Q: The target is a plasmid stabilization protein from the Patescibacteria group, possibly a single domain of it: MYRYAFREQALKDIKKLPKDVQIRILKKLDYFVSTDNPLQFADRLINFEIGTYRYRIGNYRVIFDLEEEVVVVITLGHCREIYR

The starting binder is an antibody Fv: VH: EVQLVQSGAEVKKPGESLKISCKGSGYTSKKIVIGWVRQMPGKGLEWMGYIKIGNSKTRYSEKFKVQVTISADKSISTAYLQWSSLKASDTAMYYCARGYYYFGELKQFNVWGQGTLVTVSS VL: DIVMTQTPLSLSVTPGQPASISCRSSQSVVNSDGFNKLHWYLQKPGQSPQLLIYEADNRFSGVPDRFSGSGSGTDFTLKISRVEAEDVGVYYCMQNLDNIVTFGQGTKVEIK

Modelled complex:
């Protein structure tokens, strides 16, 4: 029903991470989109130009928009760095 | 919107059997889990067990393992909690709750039924 | 069997004041992926439980931001920054490590 996709920047962001972190993030995203409402796990971001929603996965943050039935990942990173 | 609708209140005598139901919408995902939770009058929540809708496999709390049977009929999107012989100590509110089972892991319960009050008295 | 111990068991709060509830597990509830399998539920009077916080610190959809969760391993805290009348009820922590579920005893929150 729902699925996820990565924009070019998000692909670059995830490839920089240790392999075990990549797997952890992808596993969570796959779980979220396998449910009836992937937004039930997200915060809505207010006044954030880059994206509408955020998942928190351990110390990492995943910024995305929901386009129809696709969680479109815009960027991701460690919580200490992603908001600069 | 997902809802869990439980069968109505029951008044029974000790020794009688009982099967209560929990009907949900959207039992289309094989990853759905239905758990059962007991709340005795004035007491806290006690997990009884769950069933994985996709394969009907169950897991029970050790306390309840021999006392109840959990089953499901996915063709009508319904899970069941069943006693073969009720006791007065079974008087309680019984909730069903929906979660997911993903990569071998039970997730938290996100949606709860309205509860079924079971009263067992002579 | 992981025992969940909540403190306090009862809490009487003036509206607008903060509240804090502790939940301690008899052993770590961190799974193999490093996530805390600790969740918070509220049961309002006459209602079914509802999920507030999952995996220690994630607010579930629709939960006001005055609710926050923290902690890891064995020690967890639920905080309400400013208690409102609608927050009255019994709060439970729940763990589900290794697909076995246990609840804390509950903490009754009342308005005084």
């Amino acid at each position: 029903m729902y699925r996820y996709a990565f924009r070019e920047q998000a692909l670059k962001d995830i490839k920089k991470l240790p392999k075990d972190v990549q797997i952890r993030i992808l596993k969570k995203l796959d779980y979220f989109v396998s449910t009836d409402n992937p937004l039930q796990f997200a915060d809505r971001l207010i006044n954030f130009e880059i994206g509408t929603y955020r998942y928190r996965i351990g110390n990492y943050r995943v910024i995305f928009d929901l386009e129809e039935e696709v969680v479109v990942v815009i960027t991701l990173g460690h919580c200490r760095e992603i908001y600069r | 919107e997902v809802q869990l609708v439980q069968s109505g209140a029951e008044v029974k005598k000790p020794g009688e059997s009982l099967k209560i139901s929990c009907k949900g919408s959207g039992y289309t995902s094989k990853k759905i889990v239905i758990g059962w939770v007991r709340q005795m009058p004035g007491k806290g929540l006690e997990w009884m067990g769950y069933i994985k809708i996709g394969n009907s496999k169950t897991r029970y709390s050790e306390k309840f393992k021999v006392q109840v049977t959990i089953s499901a009929d996915k063709s009508i999107s319904t899970a069941y909690l069943q006693w073969s012989s009720l006791k007065a100590s079974d008087t309680a509110m019984y909730y069903c709750a929906r979660g997911y089972y993903y990569f071998g892991e039970l997730k938290q319960f996100n949606v709860w039924g309205q509860g079924t009050l079971v009263t067992v008295s002579s | 069997d992981i025992v969940m111990t909540q403190t306090p068991l009862s809490l009487s709060v003036t509206p607008g004041q903060p509240a804090s509830i502790s939940c301690r597990s008899s052993q770590s509830v961190v799974n193999s992926d490093g996530f805390n399998k600790l969740h918070w539920y509220l049961q309002k009077p006459g209602q079914s439980p509802q999920l507030l916080i999952y995996e220690a610190d994630n607010r579930f959809s629709g939960v006001p931001d005055r609710f926050s969760g923290s902690g890891s391993g064995t020690d967890f805290t639920l905080k309400i920054s400013r208690v409102e009348a609608e927050d009255v009820g019994v709060y439970y922590c729940m763990q589900n490590l290794d697909n076995i579920v246990t609840f804390g005893q509950g903490t009754k929150v009342e308005i005084k």

Where do they meet?

A: Every structure and binding effect here is computed, not measured. Binder residues carry H: or L: for the heavy or light chain, target residues have no prefix, and numbering runs sequentially along each chain.

CDR-H3 lies against the helix bearing K27, D30 and Y31 and reaches loop residues T35 and D36. The light chain meets Q40 and F41, and sets acidic side chains against K27, K28 and R56.

Q: Rate H:Y100Q/L:D33Q: helps, hurts, or neutral?

A: It is predicted to hurt badly. In the starting binder, our working design, H:Y100 rests against Y31 and T35 and hydrogen-bonds to D36, while L:D33 in CDR-L1 forms a salt bridge with K27 and a backbone hydrogen bond to R24. The mutant cannot be placed reliably. The glutamines remove an aromatic ring and a negative charge, and either loss could be responsible.

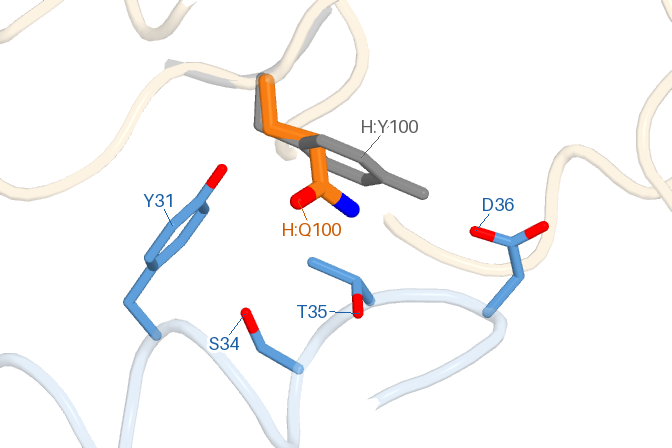
H:Y100Q overlaid on the working design's pose near Y31, T35 and D36, with the old side chain gray, the new one orange and target residues blue. Only one of the repeated predictions is pictured each time, with dashes for its possible hydrogen bonds; the discussion ignores those that don't recur across predictions.

Q: Does the binder bind the target better with H:Y102W/L:Y54L?

A: No, predicted binding is worse. H:Y102 contacts D30 and Y31 and hydrogen-bonds to D30; framework residue L:Y54 leans on F41 and bonds to its backbone. The new arrangement is uncertain. Tryptophan may be too bulky, or leucine may poorly replace the ring and hydroxyl beside F41.

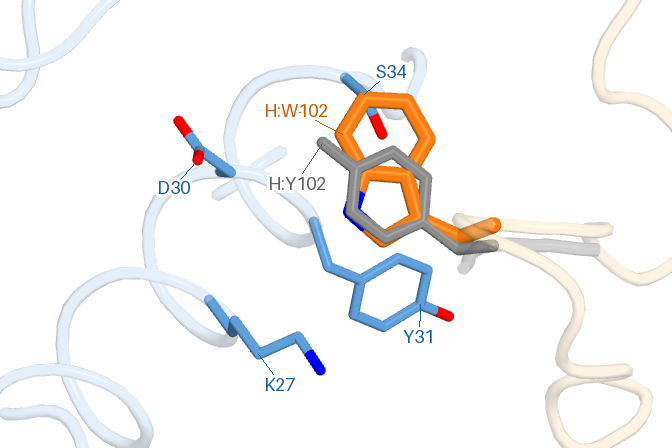
H:Y102W beside K27, D30, Y31 and S34.

Q: Should I expect H:Y102K/H:F103L to boost binding?

A: No, expect a steep decline. These CDR-H3 rings cover the helix, H:Y102 at D30 and Y31, and H:F103 at K27. No dependable model of the mutant complex emerges, but removing both rings plausibly costs too much contact surface.

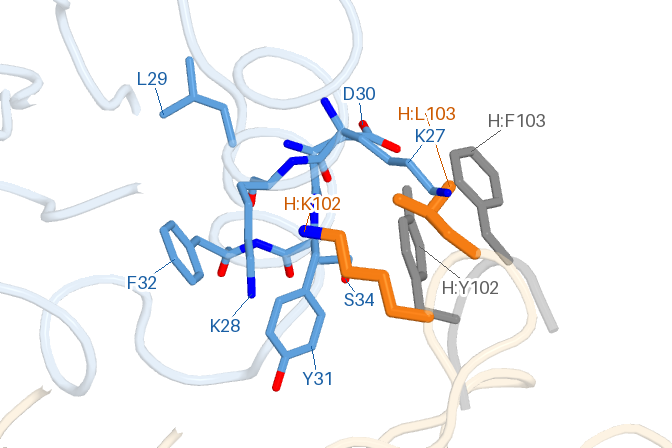
H:Y102K/H:F103L overlaid on the working design's pose near K27, D30 and Y31.

Q: Statement: L:D57K would impair recognition of the target. True?

A: True, predicted recognition is severely impaired. L:D57 in CDR-L2 forms a salt bridge with R56. The lysine's position is unresolved, but reversing the charge probably turns attraction into repulsion.

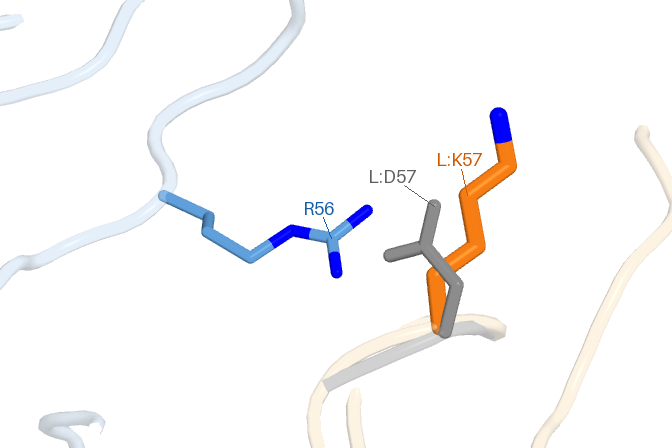
L:D57K overlaid on the working design's pose beside R56.

Q: How does H:Y100L/L:S61H rate: helpful, harmful, or neutral?

A: Very harmful in the prediction, which leaves the binding geometry unclear. Leucine cannot make the side-chain hydrogen bonds that H:Y100 offers D36. L:S61 in CDR-L2 sits against Q40, bonded backbone to backbone, where histidine might be crowded. Neither change can be blamed alone.

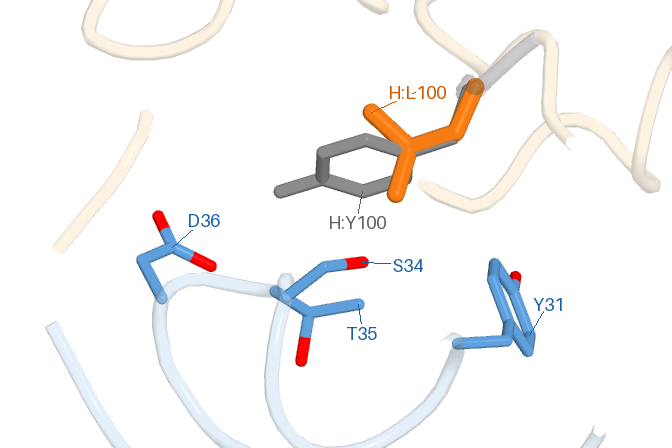
H:Y100L with Y31, T35 and D36.

Q: Is binding better with L:F60E?

A: No, it is computed to be far worse. The ring of L:F60 in CDR-L2 lies against Q40, and with glutamate the binder has no convincing placement. A flexible, charged side chain likely cannot replace that broad, flat surface.

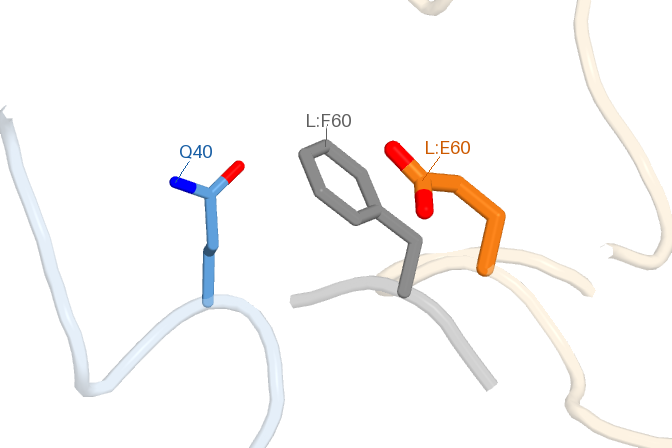
L:F60E next to Q40.

Q: Should I expect a boost from L:Y54V?

A: No, expect a large drop. The mutant's contacts are uncertain, but valine has neither tyrosine's reach toward F41 nor a hydroxyl for its backbone. This suggests that leucine here also contributes to the earlier double mutant's decline.

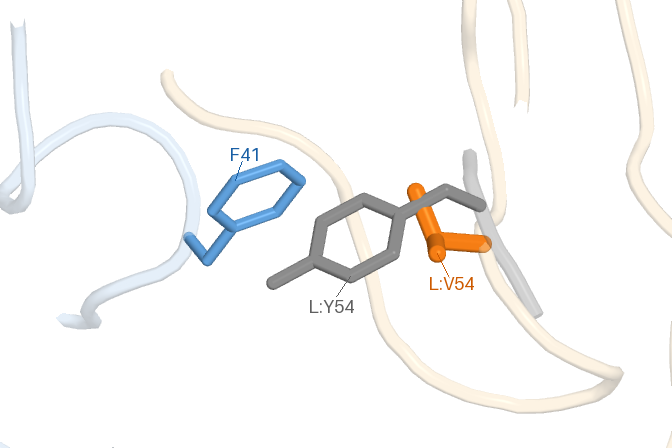
L:Y54V next to F41.

Q: H:Y102F/H:F109Y would impair recognition. True?

A: Not true; predicted recognition improves, and this becomes the working design. H:F102 stays against D30 and Y31 without the hydrogen bond to D30, so the hydroxyl appears dispensable. Position H:109, also in CDR-H3, has no consistent target contact with either residue. The contacts do not explain the gain or show which change supplies it.

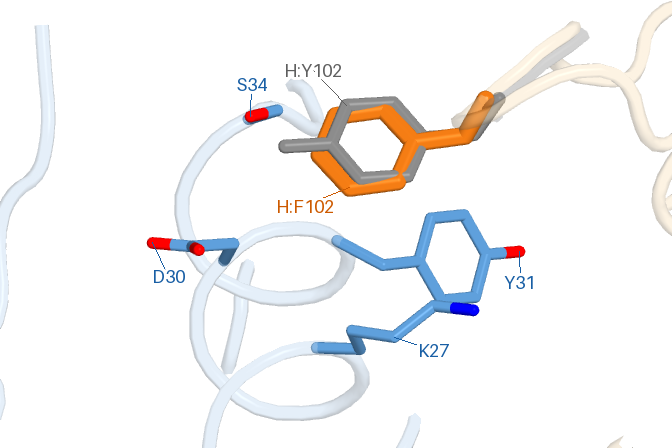
H:Y102F beside K27, D30, Y31 and S34.

Q: Rate H:N110W/L:E55Q: helps, hurts, or neutral?

A: It hurts predicted binding greatly, with no trustworthy placement for the mutant. H:N110 in CDR-H3 only grazes Y31, Q40 and F41, and tryptophan may not fit there. In CDR-L2, glutamine removes the charge behind the salt bridge from L:E55 to K28. Either could account for the loss.

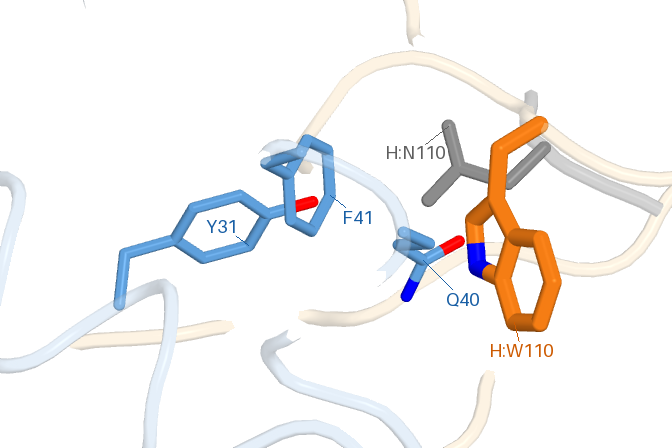
H:N110W among Y31, Q40 and F41.

Q: Does the binder do better with L:R59F/L:F60Y?

A: Yes, modelled binding is far better, and both changes join the working design. L:R59 has no lasting target contact, whereas L:F59 lies against R56 and pairs with it backbone to backbone. L:Y60 keeps the phenylalanine's contacts with Q40 and F41 and adds a hydrogen bond from its own backbone to R56.

The binder also shifts. H:Y100 gains contact with D36 and a hydrogen bond to Q40 but loses its bond to the D36 backbone. L:F35 meets K27 as H:F103 leaves it, and H:V2 leaves D36. Swapping a positive charge for a ring may let CDR-L2 approach the positive R56, though the two changes are not separated.

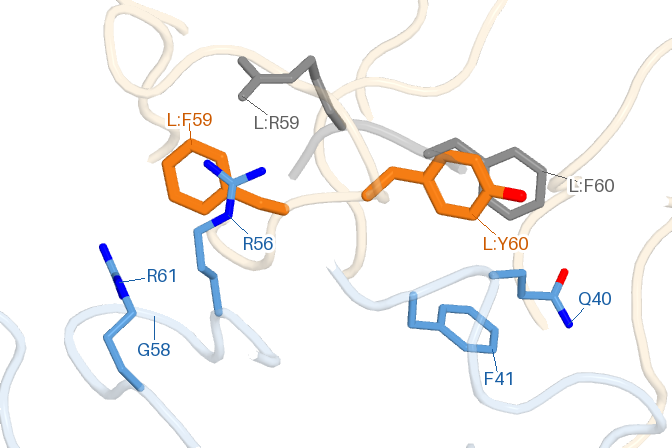
L:R59F/L:F60Y with Q40, F41, R56 and G58.

Q: Should I expect H:I32K/H:K107Y to strengthen binding?

A: No, expect a decline. Position H:32 in CDR-H1 only brushes D36 either way, and H:107 in CDR-H3 stays against Y31. Elsewhere, the salt bridge from H:R98 to D36 disappears, and H:Y100 loses its packing with D36 and its bond to Q40. New hydrogen bonds from H:N110 to Y31 and L:Y60 to Q40 apparently do not compensate.

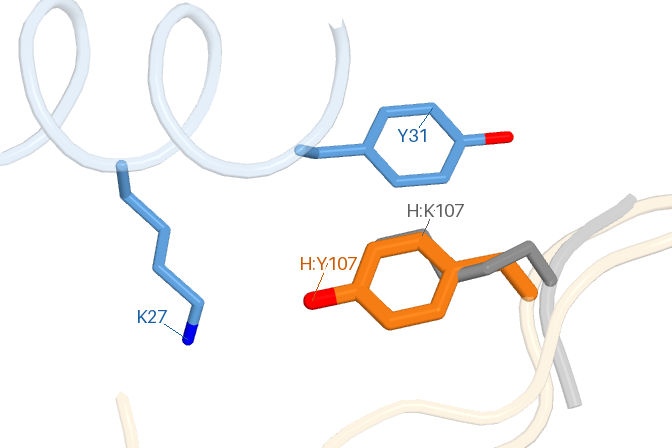
H:K107Y near K27 and Y31.

Q: Statement: H:F103K would impair recognition. True?

A: Not true; recognition is predicted to improve, so the working design takes this change. Since the shift, H:F103 has had no stable partner. Lysine makes marginal contact with D30, while L:Y60 loses contact with Q40 and L:S61 with F41. A positive charge near acidic D30 may suit this spot better than an unused hydrophobic ring, although no salt bridge appears.

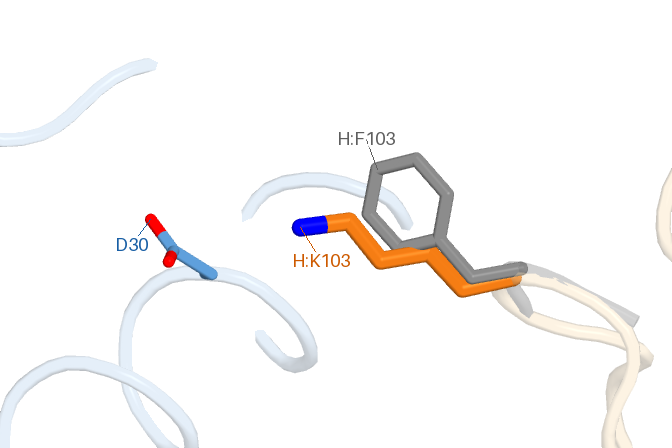
H:F103K near D30.

Q: Does H:T28Y/H:K107I help, hurt, or make no difference?

A: It is expected to hurt. Position H:28 in CDR-H1 makes no regular contact before or after, and isoleucine meets Y31 as lysine does. H:S29 loses contact with D36, while L:S61 regains F41. Both mutants replacing H:K107 fare worse, hinting that lysine is preferred, but each also alters CDR-H1.

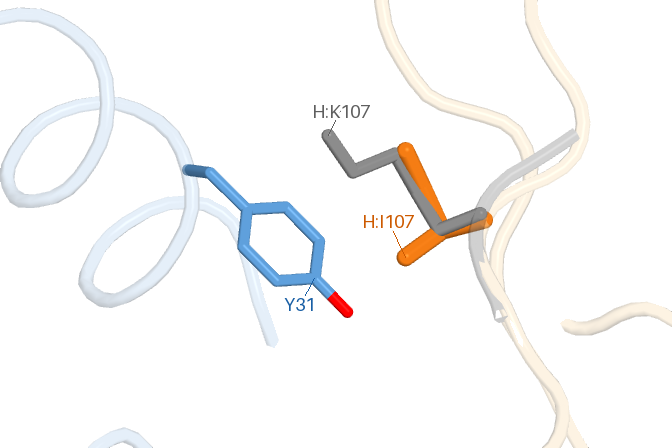
H:K107I beside Y31.

Q: Does the binder bind better with L:F59L/L:Y60R?

A: No, far worse by prediction. Leucine still touches R56 but loses the backbone pairing; arginine keeps its backbone bond to R56 but gives up F41. L:D57 also comes away from G58, and L:N58 from I57, although L:S61 gains contacts with Q40, F41 and A42. The rings may together hold CDR-L2 against the target's strand, and arginine may be unwelcome near R56.

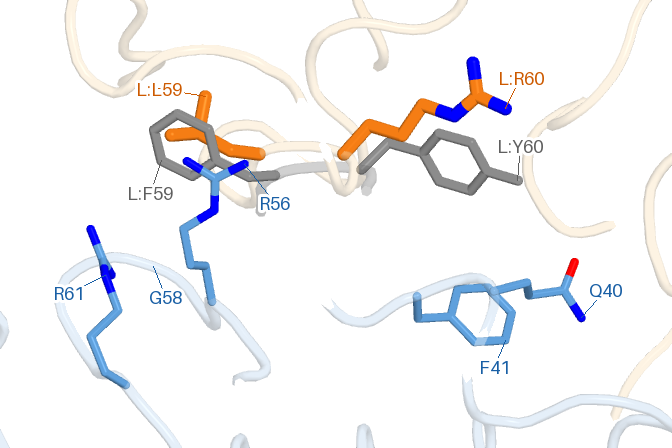
L:F59L/L:Y60R with Q40, F41, R56 and G58.

Q: Is a boost likely from L:D57T/L:Y60K?

A: No, expect a sharp decline. In the working design, L:D57 nestles against G58 with a backbone-to-backbone hydrogen bond; threonine hardly reaches it. L:K60 keeps the backbone bond to R56 but loses F41. L:S61 trades its backbone partner from A42 to Q40, and H:S29 leaves D36. Losing the ring at L:60 is again a plausible cause, though L:D57T may contribute.

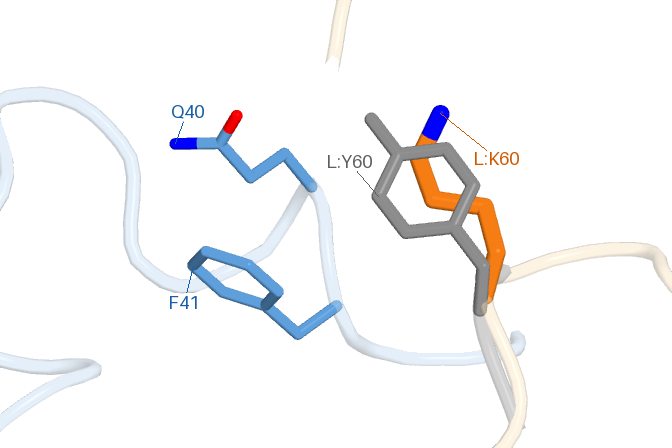
L:Y60K near Q40 and F41.

Q: H:R98K/H:F102I would impair recognition. True?

A: Not true; predicted recognition stays about level, and the working design is unchanged. At the base of CDR-H3, H:K98 hydrogen-bonds to Q40, which arginine only skims. H:I102 retains Y31 but loses D30 and S34. H:Y100 loses packing with Y31 and D36, while the backbones of H:T28 and H:S29 bond to D36 and H:N110 bonds to Q40. The added hydrogen bonds may offset the lost surface.

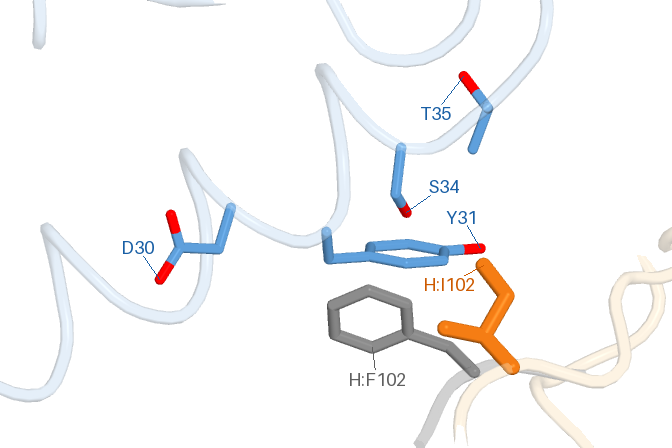
H:F102I with D30, Y31, S34 and T35.

Q: Which design comes out best overall?

A: The one carrying H:Y102F/H:F103K/H:F109Y/L:R59F/L:F60Y. It is predicted to bind far better than the start, and its interface is modelled with confidence.

Its sequence is: VH: EVQLVQSGAEVKKPGESLKISCKGSGYTSKKIVIGWVRQMPGKGLEWMGYIKIGNSKTRYSEKFKVQVTISADKSISTAYLQWSSLKASDTAMYYCARGYYFKGELKQYNVWGQGTLVTVSS VL: DIVMTQTPLSLSVTPGQPASISCRSSQSVVNSDGFNKLHWYLQKPGQSPQLLIYEADNFYSGVPDRFSGSGSGTDFTLKISRVEAEDVGVYYCMQNLDNIVTFGQGTKVEIK

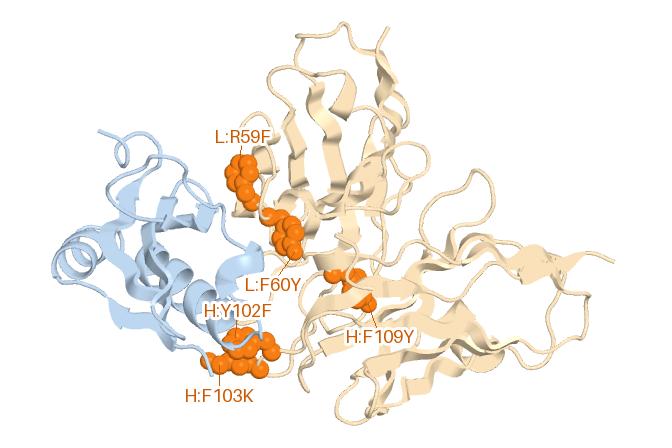
The final complex, with the target pale blue, the binder pale orange and side chains that differ from the start as orange spheres.

Q: What does this target want from a binder?

A: The predictions favor light-chain aromatics around F41 and R56: tyrosine at L:54, and phenylalanine with tyrosine at L:59 and L:60, in a loop whose backbone bonds to R56 and G58. They also favor acidic residues facing the target's basic ones. The clearest case is L:D57 in the starting pose; support for L:D33 at K27 and L:E55 at K28 comes only from paired changes.

In CDR-H3, they favor tyrosine at H:100, bonding to D36 and Q40, and a hydrophobic residue at H:102 against Y31, either phenylalanine or, alongside H:R98K, isoleucine. Lysine suits H:103 near D30, and possibly H:107.

They argue against a charged residue at L:60, a positive one at L:57 and a smaller aliphatic one at L:54. More tentatively, they advise against removing the H:Y100 ring or neutralizing the partners of K27 and K28.